# A nanobody against the endoribonuclease HigB: design review

## The starting design and how it sat

The starting design was a 120-residue nanobody (VHH) directed at the endoribonuclease HigB. Every structure and binding outcome described here was computed, and none was measured.

Target sequence: MIKSFRSRALKRFWGKGDASGLRPDWVKKITRQLDLLDQAVRPEDMDVVSYGFHALTGDRAGRFSVTVSRNWRLTFGFDGPDAVDVDVEDYHGS

Starting nanobody: QVQLQESGGGLVQPGGSLRLSCAASGFTLSNDRMSWVRQAPGEGREWVSSIASIVDSTYYADSVKGRFTIARDNVKNTLYLLMDSLKSDDTAVYYCARRVRSYFKNIISWGQGTQVTVSS

Folding the sequences together gives this model.
């Protein structure tokens, strides 16, 4: 299950349904991705065909990424069966 | 009303096997994330294993990997923990746990537990 967030916007959205910190065009996809992440027991449960799931490397090793939009990723780590430090990140620096 | 009832505990020799059962009522077990958690005397609760909803994805604590198997029977609405190669460190009360998210909150339901004792 999801235990923690780096993103305050995701924390408000997940914790009380407050989507004010998210772009409206992300909300539908982020809802589906967070719902799946919350049911996940390991990172590979996020390896859905359209999500572009992959492990991050370098100083981001131990974290994983799925695609929200062209330039934006949902990123997360795992602690045992639980997703931790969930964030939404600009992947290409635009 | 949501209820979880564990059974199948008992006294077993080291190297032995047990199957724990958790009969669920008041909800459909396959729709929710389910876990086994154990508590040894004088210790906190230790997570043992979890199974994801809908998909048969499973995960285990390092202390039980390769010895324990979590499974579910959706017809009987029952969760199982198959325990092999038991050792004295596995002695504990074993709890079945249901986690559901409702109205943005985590709700955790517990059974009453079943005692597993591995004699030295």
């Amino acid at each position: 299950m999801i235990k923690s967030f780096r993103s305050r916007a995701l924390k408000r959205f997940w914790g009380k349904g407050d989507a004010s910190g998210l772009r409206p065009d992300w909300v539908k996809k982020i809802t589906r991705q967070l719902d799946l992440l919350d049911q996940a027991v390991r990172p590979e449960d996020m390896d859905v065909v359209s999500y572009g799931f992959h492990a991050l490397t370098g100083d981001r090793a131990g974290r994983f990424s799925v695609t929200v939009s062209r330039n934006w990723r949902l990123t997360f780590g795992f602690d045992g069966p639980d997703a931790v430090d969930v964030d939404v990140e600009d992947y290409h620096g635009s | 009303q949501v209820q979880l009832q564990e059974s199948g505990g008992g006294l077993v020799q080291p190297g032995g096997s047990l199957r724990l059962s958790c009969a669920a009522s008041g909800f459909t077990l396959s729709n929710d994330r389910m876990s086994w958690v154990r508590q040894a005397p004088g210790e906190g609760r230790e997570w043992v294993s979890s199974i994801a909803s809908i998909v048969d994805s499973t995960y285990y604590a390092d202390s039980v990997k390769g010895r324990f198997t979590i499974a579910r029977d959706n017809v009987k609405n029952t969760l199982y923990l198959l325990m092999d190669s038991l050792k004295s460190d596995d002695t504990a009360v074993y709890y079945c746990a249901r986690r559901v998210r409702s109205y943005f909150k985590n709700i955790i339901s517990w059974g009453q537990g079943t005692q597993v004792t591995v004699s030295s």

Numbering runs sequentially along each chain and follows no antibody scheme. Target residues are always marked as such, and all others belong to the nanobody.

In the model, CDR2 residues S50, A52 and Y59 gathered around target V41, while Y59 and framework W47 rested against target P81. S53 hydrogen-bonded to target Q39, and S57 to target R42 and D45. From CDR1, R33 reached across target M1 and V41 and paired with target D82. CDR3 covered the adjoining surface, with R99 at target D38, N106 at target M1, and R101 and F104 along target W14 to G17.

Each mutant was made from, and compared with, the best design so far, called the working design.

## CDR3 along target W14 to G17

R101V replaced an arginine that lay against target W14 and hydrogen-bonded to its backbone. The predicted result was a large loss of binding relative to the working design. The mutant could not be placed reliably on the target. A short, branched valine probably lacked both the reach and the side-chain donors that this site called for.

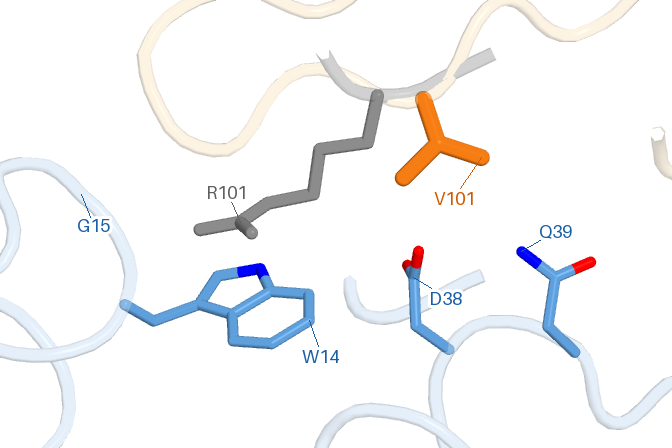
R101V laid onto the earlier design's pose near target W14, G15, D38 and Q39, with the old side chain in gray, the new one in orange and target residues in blue. Each close-up shows one of several predicted models, with close polar atoms joined by dashes; the description keeps to bonds found in a majority of the models.

S102R changed a serine that had no consistent contact with HigB. Set against the working design, its modelled binding was about the same, and the mutation was not kept. The arginine found no partner either, which suggested that the position lay outside the contact surface.

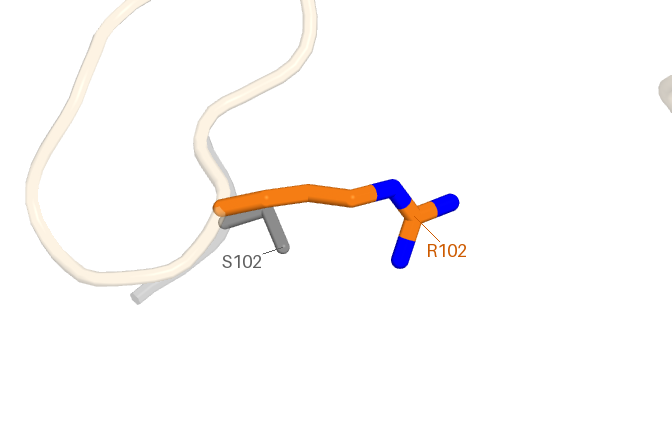
S102R, with no target residue near enough to be drawn.

F104H altered the ring that covered target G15, K16 and G17. This mutant was expected to bind less avidly than the working design. Histidine stayed against target G15 and K16 and hydrogen-bonded to the backbone of target W14, but no longer reached target G17. The new bond apparently did not repay the loss of a larger, nonpolar face over these glycines.

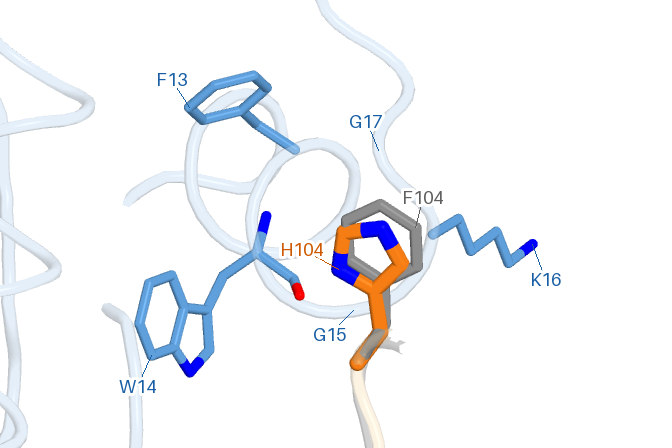
F104H beside target F13 through G17.

## The surface around target V41 and the CDR3 loop

A52S, K105Q and I108T came together. A52 touched target V41, while the other two had no lasting target contact. The combination was a weaker predicted binder than the working design. S52 still touched target V41, but contacts shifted elsewhere: R33 gained a backbone hydrogen bond with target Q39, S57 leaned on target R42, and N106 met target W14. Meanwhile R99 and R101 lost their bonds to the target backbone, and F104 left target G15. CDR3 may have been reseated, though no single mutation could be blamed.

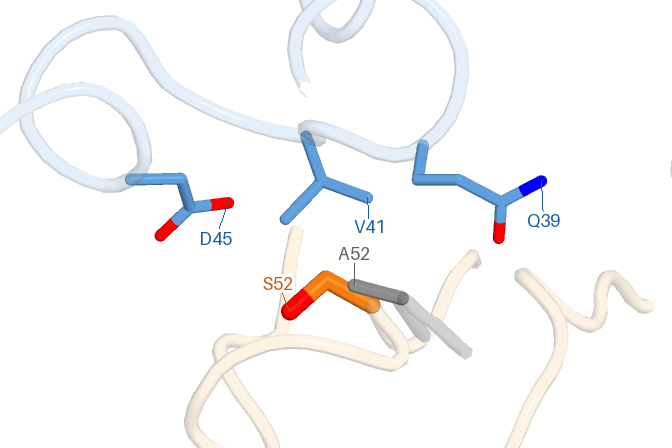
A52S, from the triple mutant, with target Q39, V41 and D45.

R33K, Y103R and N106T spanned CDR1 and CDR3. R33 had touched target M1 and V41, bonded to the backbone of target P81 and formed a salt bridge with target D82. N106 touched target M1, and Y103 had no regular partner. Together the mutations were predicted to reduce affinity. K33 kept target V41 and bonded to the backbone of target A40, but gave up the arginine's other contacts. T106 still met target M1, and R99 lost its bond to the backbone of target D38. The missing guanidinium group, which can engage several partners at once, was a plausible cause, although R33K was never isolated.

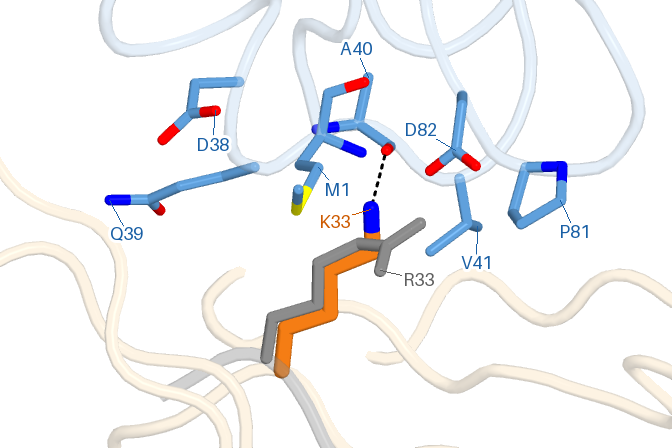
R33K among target M1, A40, V41, P81 and D82.

F104Y added a hydroxyl to the ring over target G15, K16 and G17. The mutant was predicted to stick about as well as the working design, which kept its phenylalanine. Tyrosine covered the same residues, so the shared six-membered ring seemed to be what mattered.

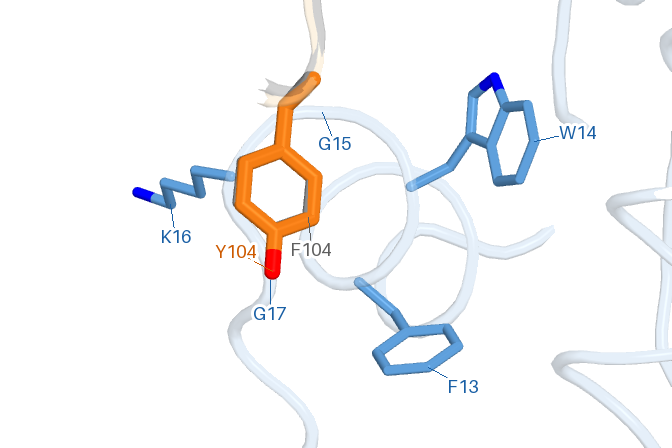
F104Y beside target F13 through G17.

## Polar contacts across the three CDRs

R33N, R99E and R101N removed the arginines that engaged target D82, D38 and W14, respectively. R99 had also touched target M1. Computed binding showed a large loss against the working design, and no dependable complex emerged. Taking positive charge away from the target's aspartates and setting a glutamate near target D38 probably contributed, but the effects could not be separated.

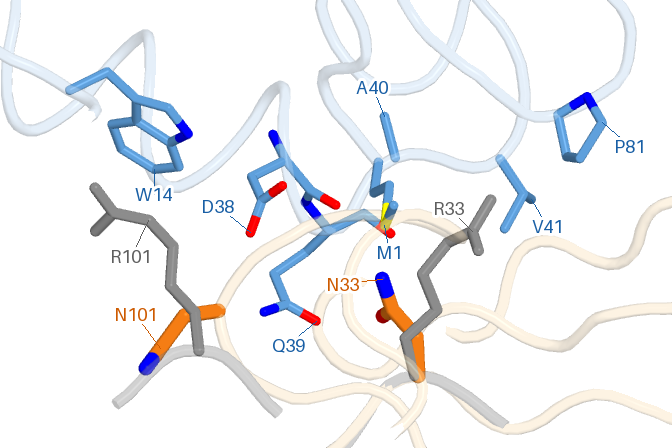
R33N and R101N laid onto the earlier design's pose, with target M1, W14, D38, V41 and P81.

R33N was next combined with I51T and S57E. R33 held its salt bridge to target D82, I51 only grazed target V41, and S57 hydrogen-bonded to target R42 and D45. Beside the working design, predicted binding was far inferior. The model settled on no clear binding mode. Losing the arginine and bringing an acid toward target D45 were both reasonable suspects.

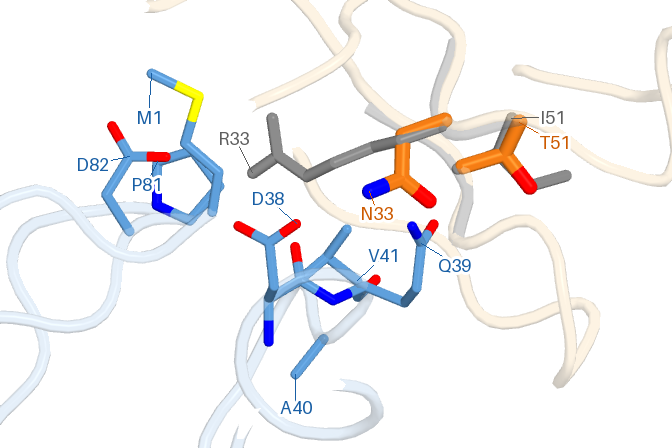
R33N and I51T laid onto the earlier design's pose, with target M1, Q39, V41, P81 and D82.

N106W put a tryptophan where asparagine had touched target M1. The mutant was expected to bind far less avidly than the working design. Its placement was too uncertain to read contacts from, but the indole may have been too bulky for the space beside the target's N terminus.

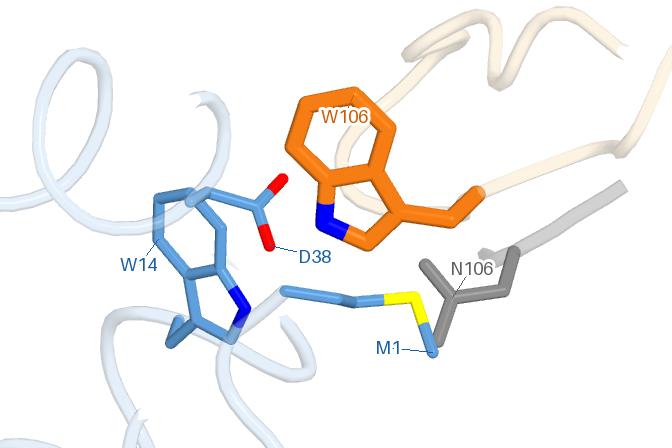
N106W with target M1, W14 and D38.

## CDR2 and the base of CDR3

A52S was then made alone, at the alanine touching target V41. It gave a stronger predicted binder and became the working design. Serine made the same contact, so the contacts did not explain the gain, though a small hydroxyl could suit the polar groups nearby. The result suggested that the earlier triple mutant had suffered from K105Q, I108T or the combination.

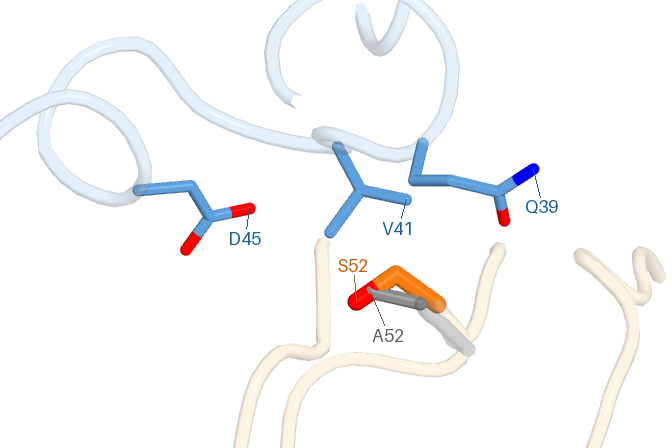
A52S with target Q39, V41 and D45.

V100Y enlarged a CDR3 residue that made no persistent target contact. The change was computed to reduce affinity relative to the working design. Tyrosine found no partner, while R33 gained contact with target P81 and R99 lost its bond to the backbone of target D38. An indirect effect on loop shape was possible.

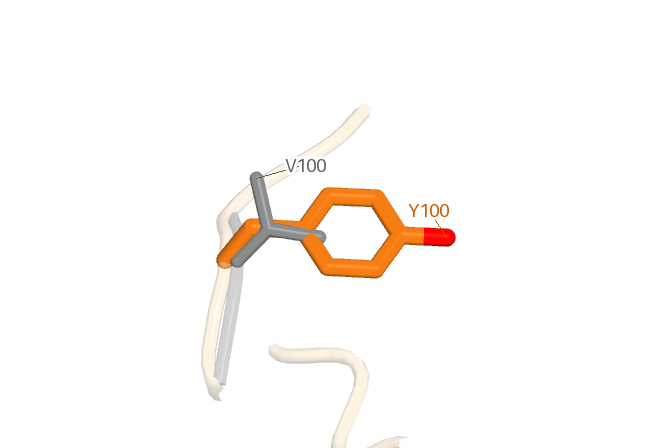
V100Y, with no target residue near enough to be drawn.

V55R replaced a CDR2 valine that likewise had no regular contact. The mutant was predicted to stick better than the working design, and V55R was carried forward with A52S. The arginine reached the backbone of target E44 with a hydrogen bond, and its charge probably suited the acidic patch of target E44, D45 and D47. R99 lost its bond to the backbone of target D38 here too, so that loss alone was unlikely to explain the earlier setbacks.

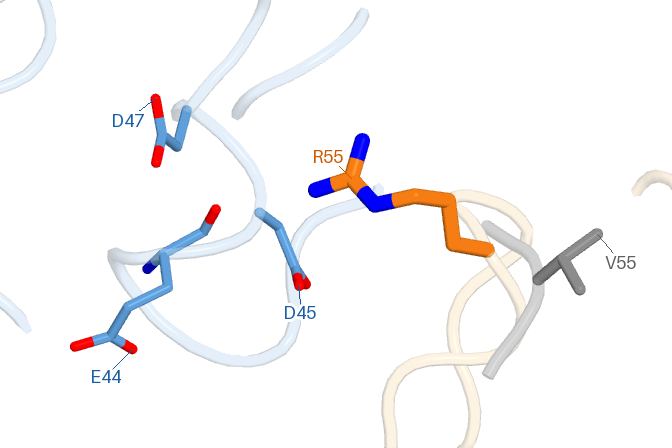
V55R with target E44, D45 and D47.

S52N, R99K and V100Y followed. In the working design, S52 touched target V41 and now bonded to the backbone of target Q39, R99 touched target M1 and paired with target D38, and V100 had no partner. The predicted result was a loss of binding. N52 kept the serine's contacts, lay against target Q39 and added a bond to target D45. K99 preserved the arginine's contacts, and N106 regained target M1. These richer contacts did not account for the loss; V100Y, already unfavorable alone, may have contributed.

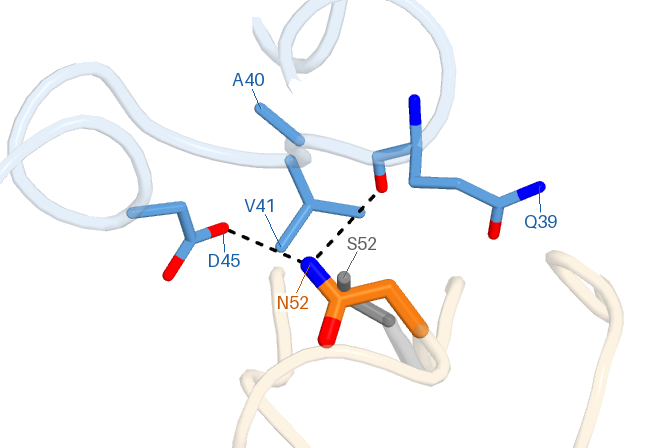
S52N with target Q39, A40, V41 and D45.

Y59T was combined with R99K and S102R. Y59 had lain across target V41, G80 and P81, R99 met target M1 and D38, and S102 had no steady partner. Modelled binding was superior to that of the working design, and all three mutations were carried forward. T59 kept target V41 and P81 but left target G80, K99 held the same partners, and R102 stayed free. R33 gained a bond to the backbone of target A40, and N106 met target M1. The smaller threonine may have let the nanobody settle closer, but the credit belonged to the set.

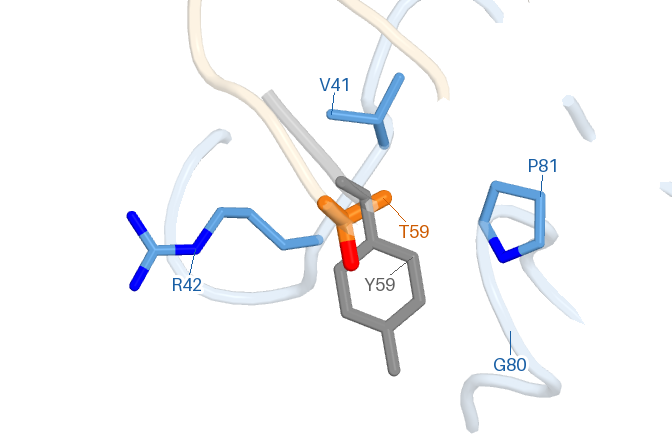
Y59T with target V41, R42, G80 and P81.

## The V41 and W14 patches of the target

S50I placed a larger, nonpolar side chain where serine touched target V41. The mutant was expected to bind about as well as the working design and was not kept. Isoleucine touched target V41 and P81, and R55 recovered its bond to target E44, which had lapsed in the working design. However, R33 lost target V41 and its bonds to the backbone of target A40 and P81. The gains and losses may have cancelled.

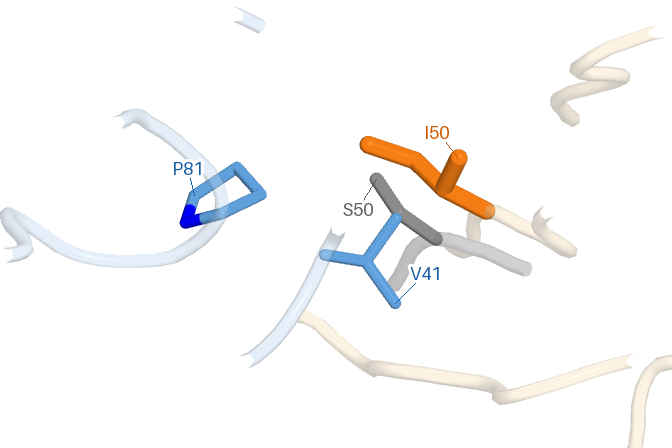
S50I with target V41 and P81.

F104Y was repeated in this newer background, where phenylalanine still covered target G15, K16 and G17. It gave a comparable predicted binder, and the working design stood. The contacts were again unchanged, suggesting that the hydroxyl added little.

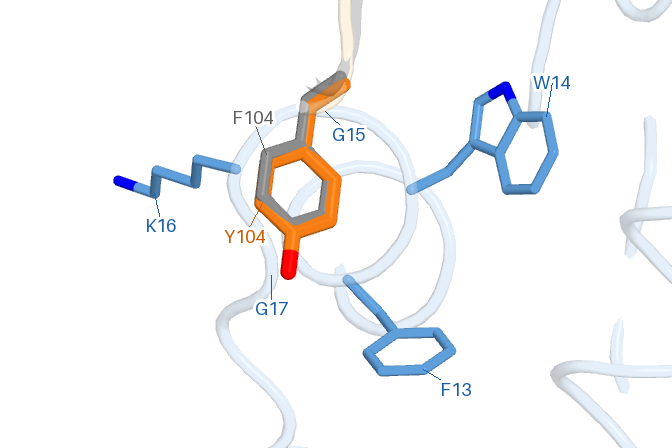
F104Y with target F13, W14, G15, K16 and G17.

S50T, S57E and R101A changed residues that touched target V41, bonded to target D45 and engaged target W14, respectively. The set was predicted to reduce affinity sharply, and no trustworthy arrangement of the complex was found. This agreed with the earlier mutants that lacked R101 or carried S57E, and it left the effect of S50T unknown.

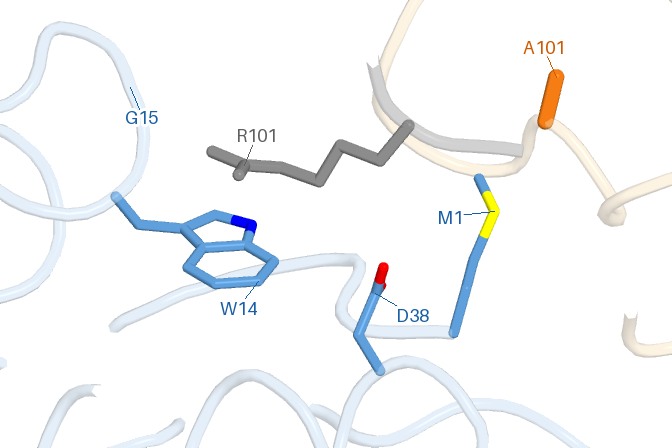
R101A laid onto the earlier design's pose, with target M1, W14, G15 and D38.

S53N, S57D and F104D replaced the serines bonded to target Q39 and D45 and the ring over target G15 to G17. The mutant was predicted to stick far worse than the working design. N53 only brushed target Q39, and S52 lost its bond to that residue's backbone. D57 pressed against target R42 and D45, bringing like charges together at the latter, and D104 retained only target G15. R55 regained its bond to target E44. Charge repulsion, lost hydrogen bonds and reduced loop coverage probably shared the blame.

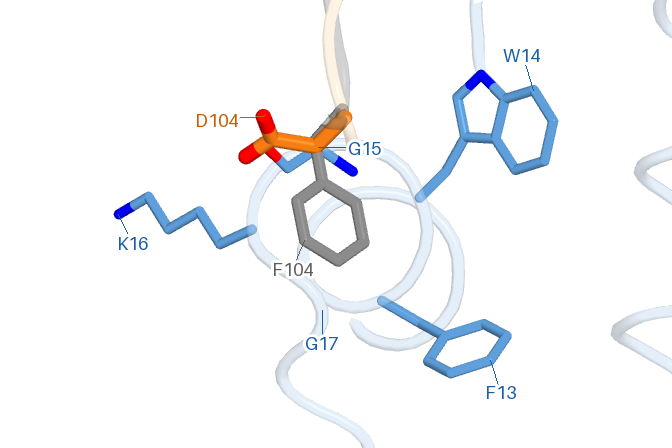
F104D beside target F13 through G17.

## What HigB wants from a binder

The best design overall carried A52S, V55R, Y59T, R99K and S102R. It was predicted to bind far better than the starting design, and its interface was modelled with confidence.

Final nanobody: QVQLQESGGGLVQPGGSLRLSCAASGFTLSNDRMSWVRQAPGEGREWVSSISSIRDSTTYADSVKGRFTIARDNVKNTLYLLMDSLKSDDTAVYYCARKVRRYFKNIISWGQGTQVTVSS

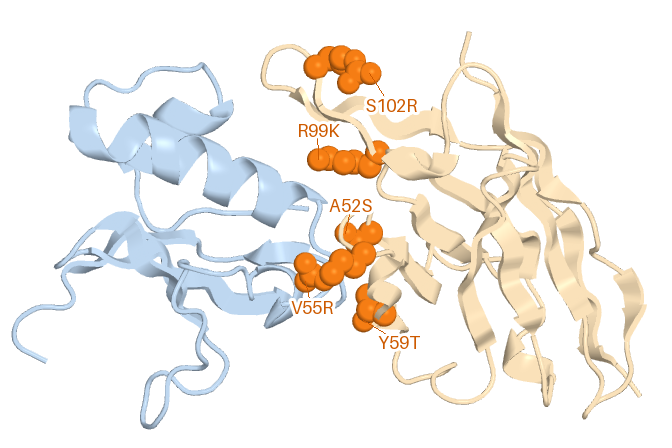
The whole final complex, with the target in pale blue, the nanobody in pale orange and the side chains that differ from the start as orange spheres.

The predictions favored positive side chains facing the target's acids: arginine at 33 for target D82 and the nearby backbone, lysine or arginine at 99 for target D38, and arginine at 55 near target E44, although that hydrogen bond came and went. They also favored arginine at 101 against target W14, and phenylalanine or tyrosine at 104 over target G15 to G17.

Around target Q39, V41 and D45, the preferred design used small hydroxyl-bearing residues, with serine at 50, 52, 53 and 57 and threonine at 59. Of these, only S52 was shown to help on its own, and position 50 also accepted isoleucine. Nonpolar contacts flanked them, with W47 against target G80 and P81, and I54 against target L36, Q39, A40 and D45.

The predictions argued against shortening R101, putting histidine at 104, or placing bulky aromatics at 100 or 106. On the weaker evidence of combined mutations, they also disfavored replacing R33 and introducing acids at 57, 99 or 104.